# A nanobody against a bacterial Ryr domain protein

A tyrosine stands out from a helix of the target, a bacterial ryanodine receptor Ryr domain-containing protein. Flanked in sequence by two acidic residues, it offers an aromatic face in a largely polar site. The structures and binding outcomes described here are all computer predictions, and none has been measured.

Target sequence: MKESKQTYIPSPMDLSSVELPESLIELSEMIAKNVHEVWSKSRMDEGWTYGPERDDIHKKHPCLVPYEDLPEGEKEYDRNTALNTIKLVKHLGYKIEKGK

Starting nanobody: QVQLQESGGGLVQAGGSLRLSCTTSGFTFSIQAISWFRQAPGEEREFVGAIFVVTRGTYYADSVKGRFTISRDNAKNTFYLQMNSLKTEDTAVYYCAAGTPEDRLLDKSEGYAYWGQGTQVTVSS

Predicted complex (target, then binder):
Amino acid sequence: MKESKQTYIPSPMDLSSVELPESLIELSEMIAKNVHEVWSKSRMDEGWTYGPERDDIHKKHPCLVPYEDLPEGEKEYDRNTALNTIKLVKHLGYKIEKGK
Amino acid sequence: QVQLQESGGGLVQAGGSLRLSCTTSGFTFSIQAISWFRQAPGEEREFVGAIFVVTRGTYYADSVKGRFTISRDNAKNTFYLQMNSLKTEDTAVYYCAAGTPEDRLLDKSEGYAYWGQGTQVTVSS
Repeated sequence: MKESKQTYIPSPMDLSSVELPESLIELSEMIAKNVHEVWSKSRMDEGWTYGPERDDIHKKHPCLVPYEDLPEGEKEYDRNTALNTIKLVKHLGYKIEKGK
Repeated sequence: QVQLQESGGGLVQAGGSLRLSCTTSGFTFSIQAISWFRQAPGEEREFVGAIFVVTRGTYYADSVKGRFTISRDNAKNTFYLQMNSLKTEDTAVYYCAAGTPEDRLLDKSEGYAYWGQGTQVTVSS
């Protein structure tokens, strides 16, 4: 078969066994909030605004609100991103400590 | 090329239990949630519940809380929906879907670009 279906197949590291101390919960939440701010800024720079229902034609999205006002499931998207990055740092052999 | 396939549907008596499986392939870093939806004839797809792949947080619709549990195989390619104390109202085609942080909307079908083909669950009285 000589098809031009050569595609990149991503292979992320397996972080399922990486456990984080509870002391990083506050850090994870701070990172998650910033993940949301970046996503919101990008959407708004592209012309999206808040609407109670998603509308791709008029560029309305119900998650274009402050992080604190997101439903918990929507915050969890941001937390998932934050936690995955923190786990990767630990998996690579680094320690995470709060400075002053 | 994210692919999702449901299995485990069938006929079960009310009060019984059934476990659905969602096998994933081509899973990418951008996929952060696996969700279950269901659709009865003549109705819109209804959110059932979700699990986040990194935090392992689970979320459920009120109509299934305490009866349904979502879990993940440690091999990371299979997600389960354990359905206990089934009611005739749970009769539907069940779908799994993969969610991304770019699209969001955990509990709305329009938040999902990747869907399985569905498996029928029928609960008899």

Residues are numbered sequentially along each chain, without an antibody numbering scheme. The tyrosine is the target's Y77, and all three binding loops of the nanobody (CDR1, CDR2 and CDR3) meet it. Each round makes two swaps in the binder and is compared with the best design so far, initially the starting nanobody.

## The loops around the tyrosine's helix

Round 1 swaps F to I at position 52 and Y to L at position 59, and the variant is predicted to bind far more weakly. The binder's F52 rests against target E76, Y77 and N80, while its Y59 hydrogen-bonds to target E76 and the E72 backbone. Both rings and a hydroxyl are removed, but the variant cannot be placed reliably, so its contacts are unknown.

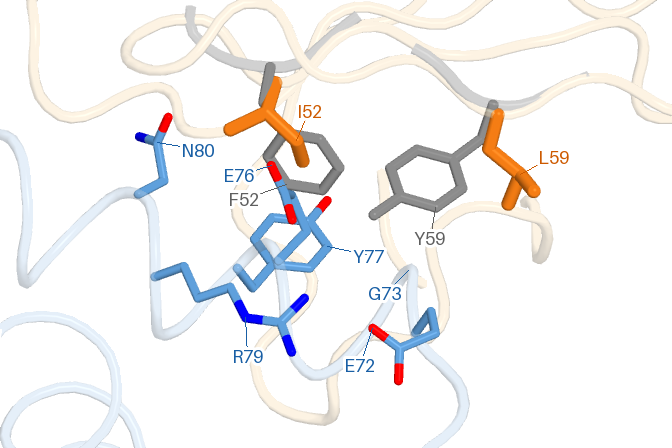
F to I at position 52 and Y to L at position 59, overlaid on the earlier pose, with old side chains gray, new ones orange and target residues, including E72, E76 and Y77, blue. The close-ups each come from a single predicted structure, whose polar contacts are dashed; the discussion ignores those that don't recur across predictions.

Round 2, A to R at position 33 with F to S at position 52, is predicted to weaken binding greatly. Both original residues touch target Y77. No dependable binding mode emerges; arginine may crowd the tyrosine, and serine may leave a gap beside it.

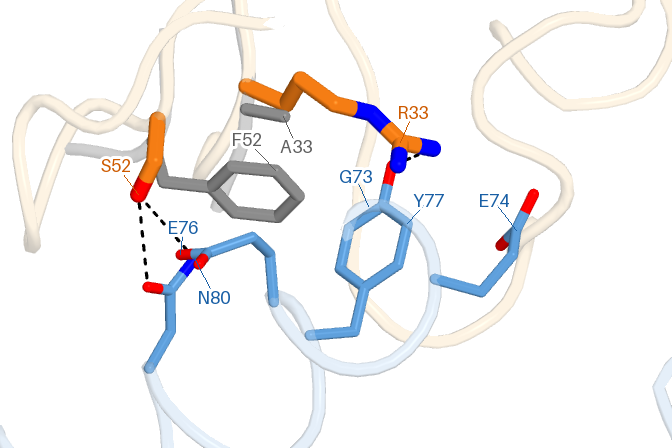
A to R at position 33 and F to S at position 52, with target E76, Y77 and N80.

In round 3, T to K at position 55 and R to L at position 104 give much weaker predicted binding. The binder's T55 hydrogen-bonds to target E76, and its R104 forms salt bridges with target E74 and D78. The new arrangement is uncertain, but leucine cannot pair with either acid.

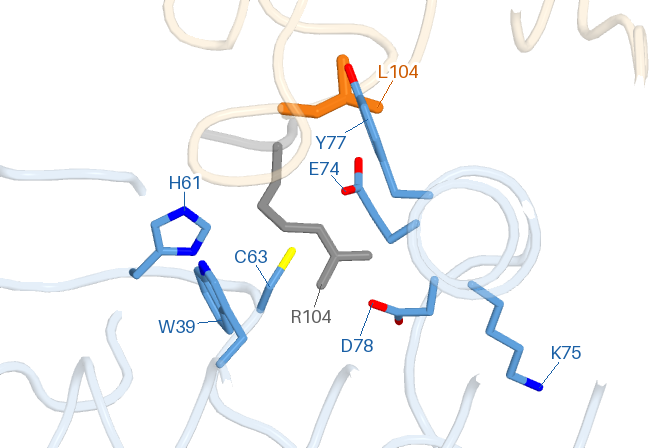
R to L at position 104, overlaid on the earlier pose, with target W39, E74 and D78.

Round 4 combines R to F at position 56 with G to W at position 99 and is predicted to weaken binding sharply. Binder R56 donates a hydrogen bond to the backbone of target S16, and binder G99 just grazes target Y77. Phenylalanine lacks that donor and tryptophan may not fit, though there is no trustworthy complex to confirm either cause.

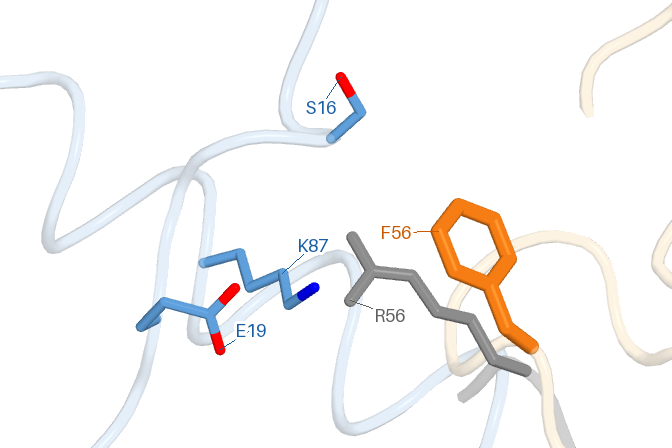
R to F at position 56, overlaid on the earlier pose, with target S16, E19 and K87.

With F to K at position 52 and T to L at position 55, round 5 is predicted to bind far more weakly. Both original residues lie against target E76 and N80. Lysine might seem suited to the glutamate, but the pair gives up a ring and a hydrogen-bonding hydroxyl, and the binder finds no clear placement.

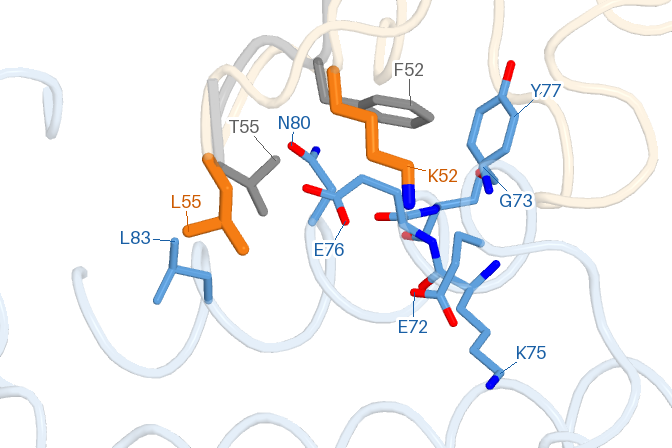
F to K at position 52 and T to L at position 55, overlaid on the earlier pose, with target E76, Y77 and N80.

Round 6 tries F to L at position 52 and E to Q at position 102, and predicted binding is much weaker. Binder E102 bonds to target W39 and R43 through its backbone, which glutamine shares. Suspicion therefore falls on the lost ring, although the new contacts are unresolved.

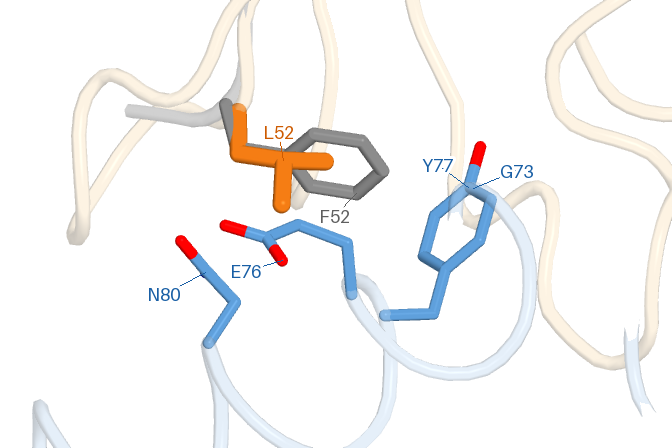
F to L at position 52, overlaid on the earlier pose, with target E76, Y77 and N80.

In round 7, F to R at position 52 and D to N at position 103 are predicted to weaken binding severely. Binder D103 forms a salt bridge with target R54, and asparagine keeps its shape without its charge. With the ring also gone and the geometry uncertain, the two costs cannot be separated.

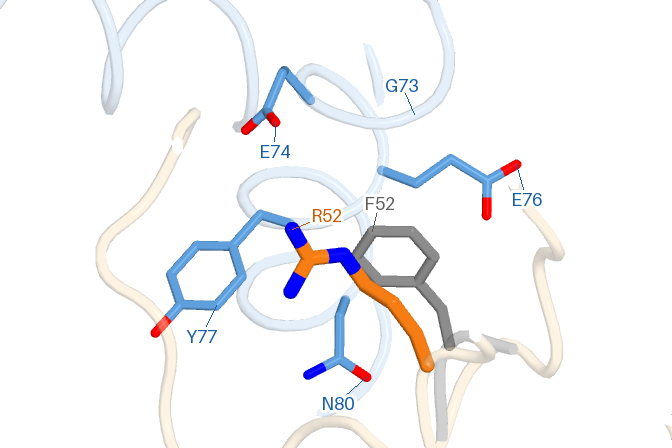
F to R at position 52, with target E76, Y77 and N80.

Round 8 swaps F to H at position 52 and V to E at position 54, giving a design predicted to bind far more weakly. Binder V54 nestles against target N80, L83 and N84. No reliable complex results, perhaps because a charge sits poorly beside the leucine and histidine is smaller and more polar than phenylalanine.

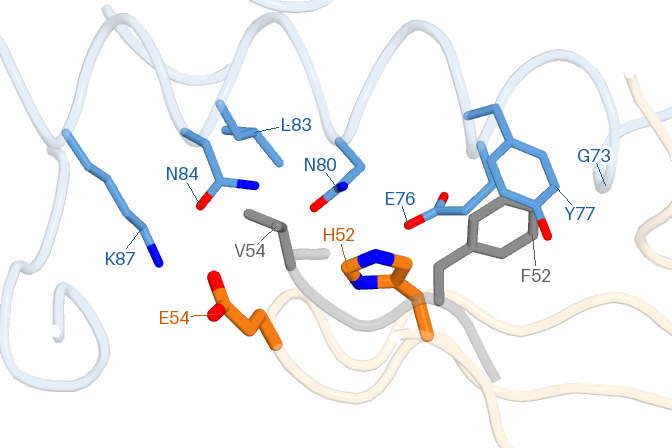
F to H at position 52 and V to E at position 54, with target Y77, N80 and L83.

Round 9, R to K at position 56 with T to P at position 100, also weakens predicted binding greatly. Lysine may miss arginine's bond to target S16, and proline may distort CDR3 where threonine skims target Y77. The variant's placement is too uncertain to tell, and the starting nanobody remains the best design so far.

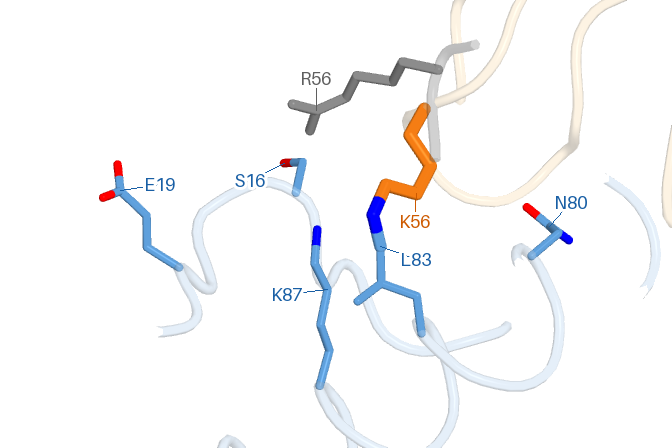
R to K at position 56, with target S16, E19 and K87.

## CDR2 on the helix and CDR3 among the charges

Round 10 makes V to T at position 53 and G to A at position 57, and is predicted to strengthen binding. Valine hardly reaches target N80, whereas the similarly shaped threonine hydrogen-bonds to it. Alanine's methyl settles against target E76, which glycine only brushes, and binder E102 gains a salt bridge with target R43. Either swap could be responsible, and both are carried forward.

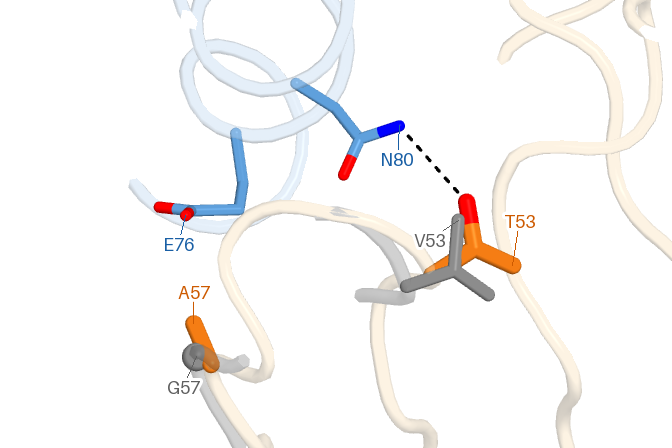
V to T at position 53 and G to A at position 57, with target E76 and N80.

In round 11, E to N at position 102 and R to K at position 104 are predicted to weaken binding. Asparagine loses the salt bridge to target R43 and the backbone bond to target W39. Lysine still pairs with target D78 but no longer with E74, suggesting that arginine's broad charged tip spans this pocket better. Binder D103 also loses its bonds to target R54 and H61.

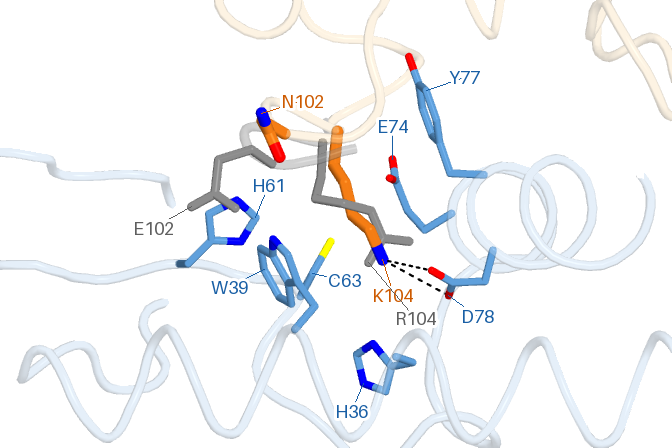
E to N at position 102 and R to K at position 104, with target W39, E74 and D78.

Round 12 pairs T to A at position 55 with Y to F at position 112, and is predicted to bind far more weakly. Alanine keeps the backbone bond to target N80 but loses threonine's hydrogen bond to target E76 and its fit against E76, R79, N80 and L83. Binder Y59, E102 and R104 shed contacts too. Either ring at position 112 scarcely meets target Y77, so the lost threonine is the likelier cause.

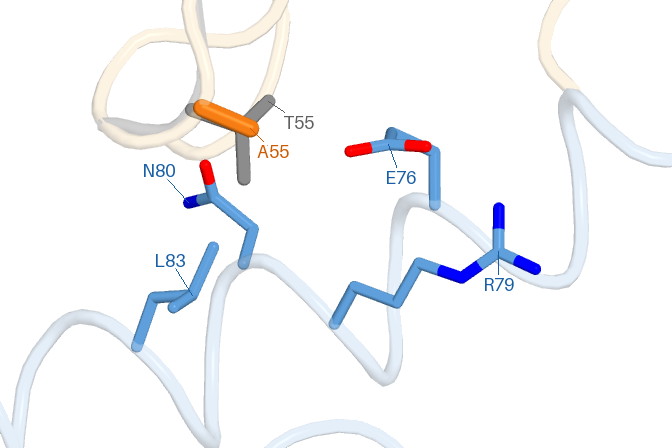
T to A at position 55, with target E76, R79, N80 and L83.

## The tyrosine's face and the neighbouring pocket

Round 13 swaps A to V at position 33 and P to G at position 101, and the result is predicted to bind more tightly. Valine keeps alanine's contact with target Y77 and offers more nonpolar surface, while glycine largely gives up proline's contact with that ring. Binder R104 now leans on target Y77 and binder D103 on target R54, perhaps because the loop is freer. Although binder Q32 loses some packing and E102 its salt bridge, both swaps join the best design so far.

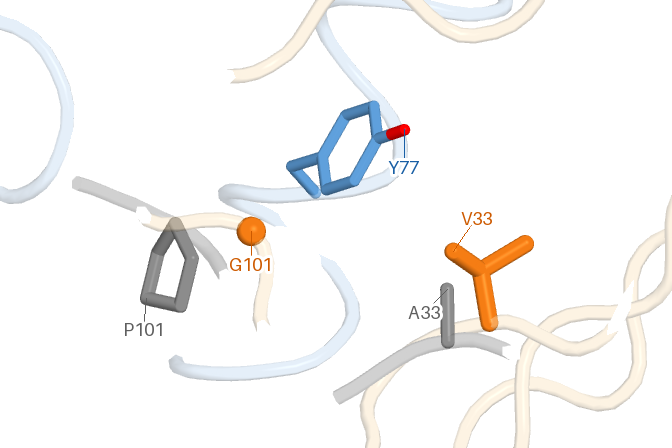
A to V at position 33 and P to G at position 101, with target Y77.

In round 14, D to W at position 103 and R to S at position 104 weaken predicted binding. Tryptophan spreads over target R43, W48, R54 and H61 but forfeits aspartate's salt bridges to both arginines. Serine touches target Y77 without reaching W39, H61 or D78. The added surface apparently does not repay the lost charge pairs.

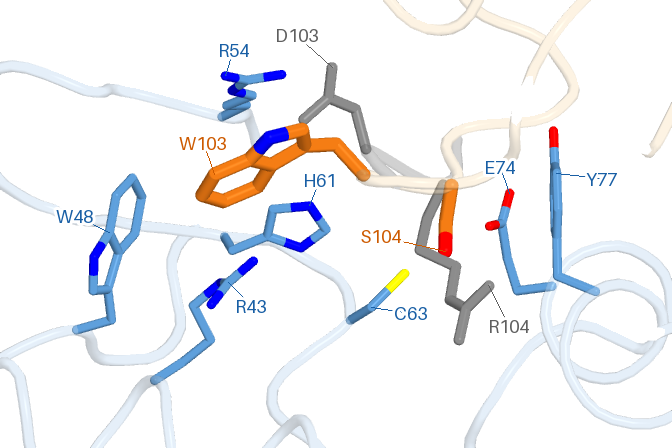
D to W at position 103 and R to S at position 104, with target R43, W48, R54 and Y77.

Round 15, F to T at position 52 with R to I at position 104, is predicted to bind much more weakly. Short, branched residues replace the ring beside target Y77 and the charge that meets target D78. Either loss could matter, and no credible arrangement emerges.

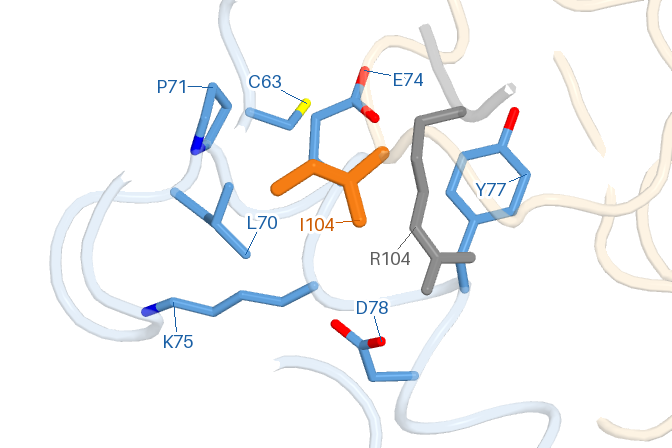
R to I at position 104, overlaid on the earlier pose, with target E74, Y77 and D78.

## Along the helix to the rim

Round 16 brings F to Q at position 52 and R to N at position 56, and predicted binding weakens steeply. Glutamine probably covers target E76, Y77 and N80 less well than a ring, and asparagine may fall short of target S16. Their contacts cannot be assigned with confidence.

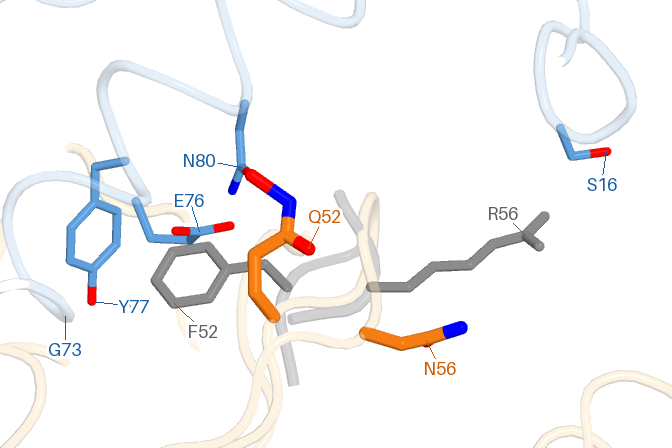
F to Q at position 52 and R to N at position 56, with target S16, E76 and Y77.

In round 17, L to I at position 106 and E to N at position 110 leave predicted binding essentially unchanged. Isoleucine still sits against target G73 and Y77 and adds a backbone bond to Y77, while binder T55 loses packing against target E76. Position 110 holds target R54 through its backbone either way, which may explain the tolerance. Neither swap is kept.

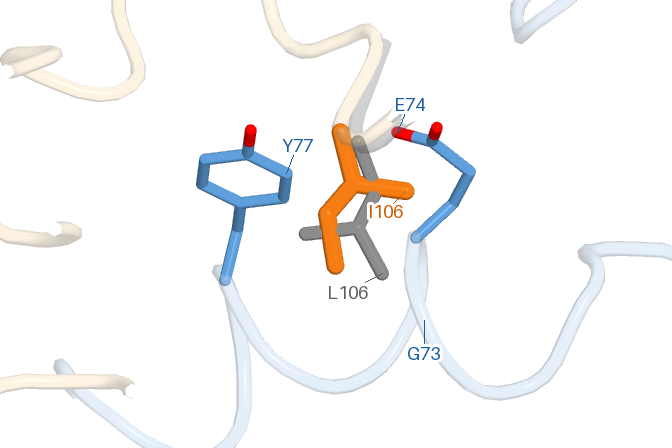
L to I at position 106, with target G73, E74 and Y77.

Round 18 swaps F to Y at position 52 and Y to N at position 59, and is predicted to weaken binding greatly. The added hydroxyl may lack room against the helix, or asparagine may be too short for tyrosine's bonds to target E72 and E76. The complex is too poorly defined to decide.

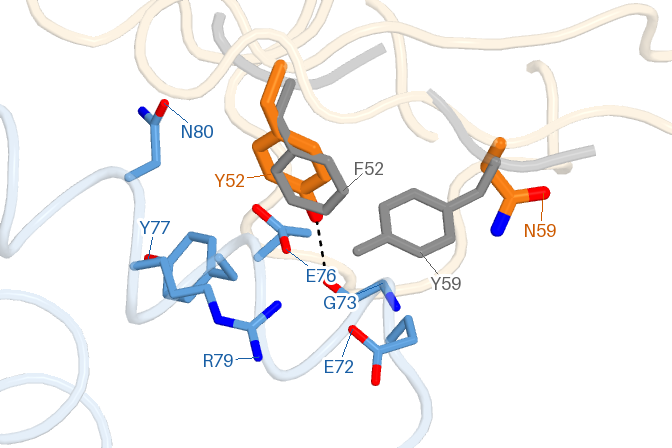
F to Y at position 52 and Y to N at position 59, with target E72, E76 and Y77.

## The whole interface

The best design overall comes from round 13 and carries A to V at position 33, V to T at position 53, G to A at position 57 and P to G at position 101. It is predicted to bind far more tightly than the start, with moderate confidence in the modelled interface.

Final sequence: QVQLQESGGGLVQAGGSLRLSCTTSGFTFSIQVISWFRQAPGEEREFVGAIFTVTRATYYADSVKGRFTISRDNAKNTFYLQMNSLKTEDTAVYYCAAGTGEDRLLDKSEGYAYWGQGTQVTVSS

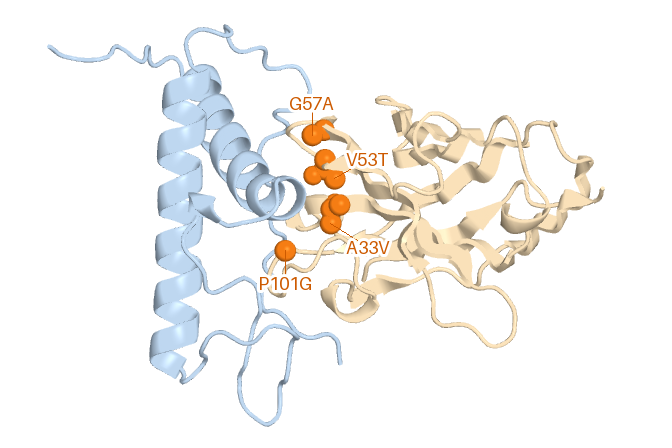
The final complex, with the target pale blue, the binder pale orange and side chains that differ from the start as orange spheres.

The predictions favor a binder that fits closely along target E76, Y77 and N80, with phenylalanine at position 52, valine at 54, threonine at 55 and tyrosine at 59, plus arginine at 56 to reach target S16. In CDR3 they favor complementary charges, with aspartate at 103 facing target R43 and R54 and arginine at 104 facing target D78, followed by leucine or isoleucine at 106. Modest adjustments around this core are favored in pairs: threonine at 53 with alanine at 57, and valine at 33 with glycine at 101.

They disfavor replacing the binder's F52, losing the hydroxyl at 55, or neutralizing 103 and 104. Because every swap comes with a partner, these preferences for single positions remain inferences.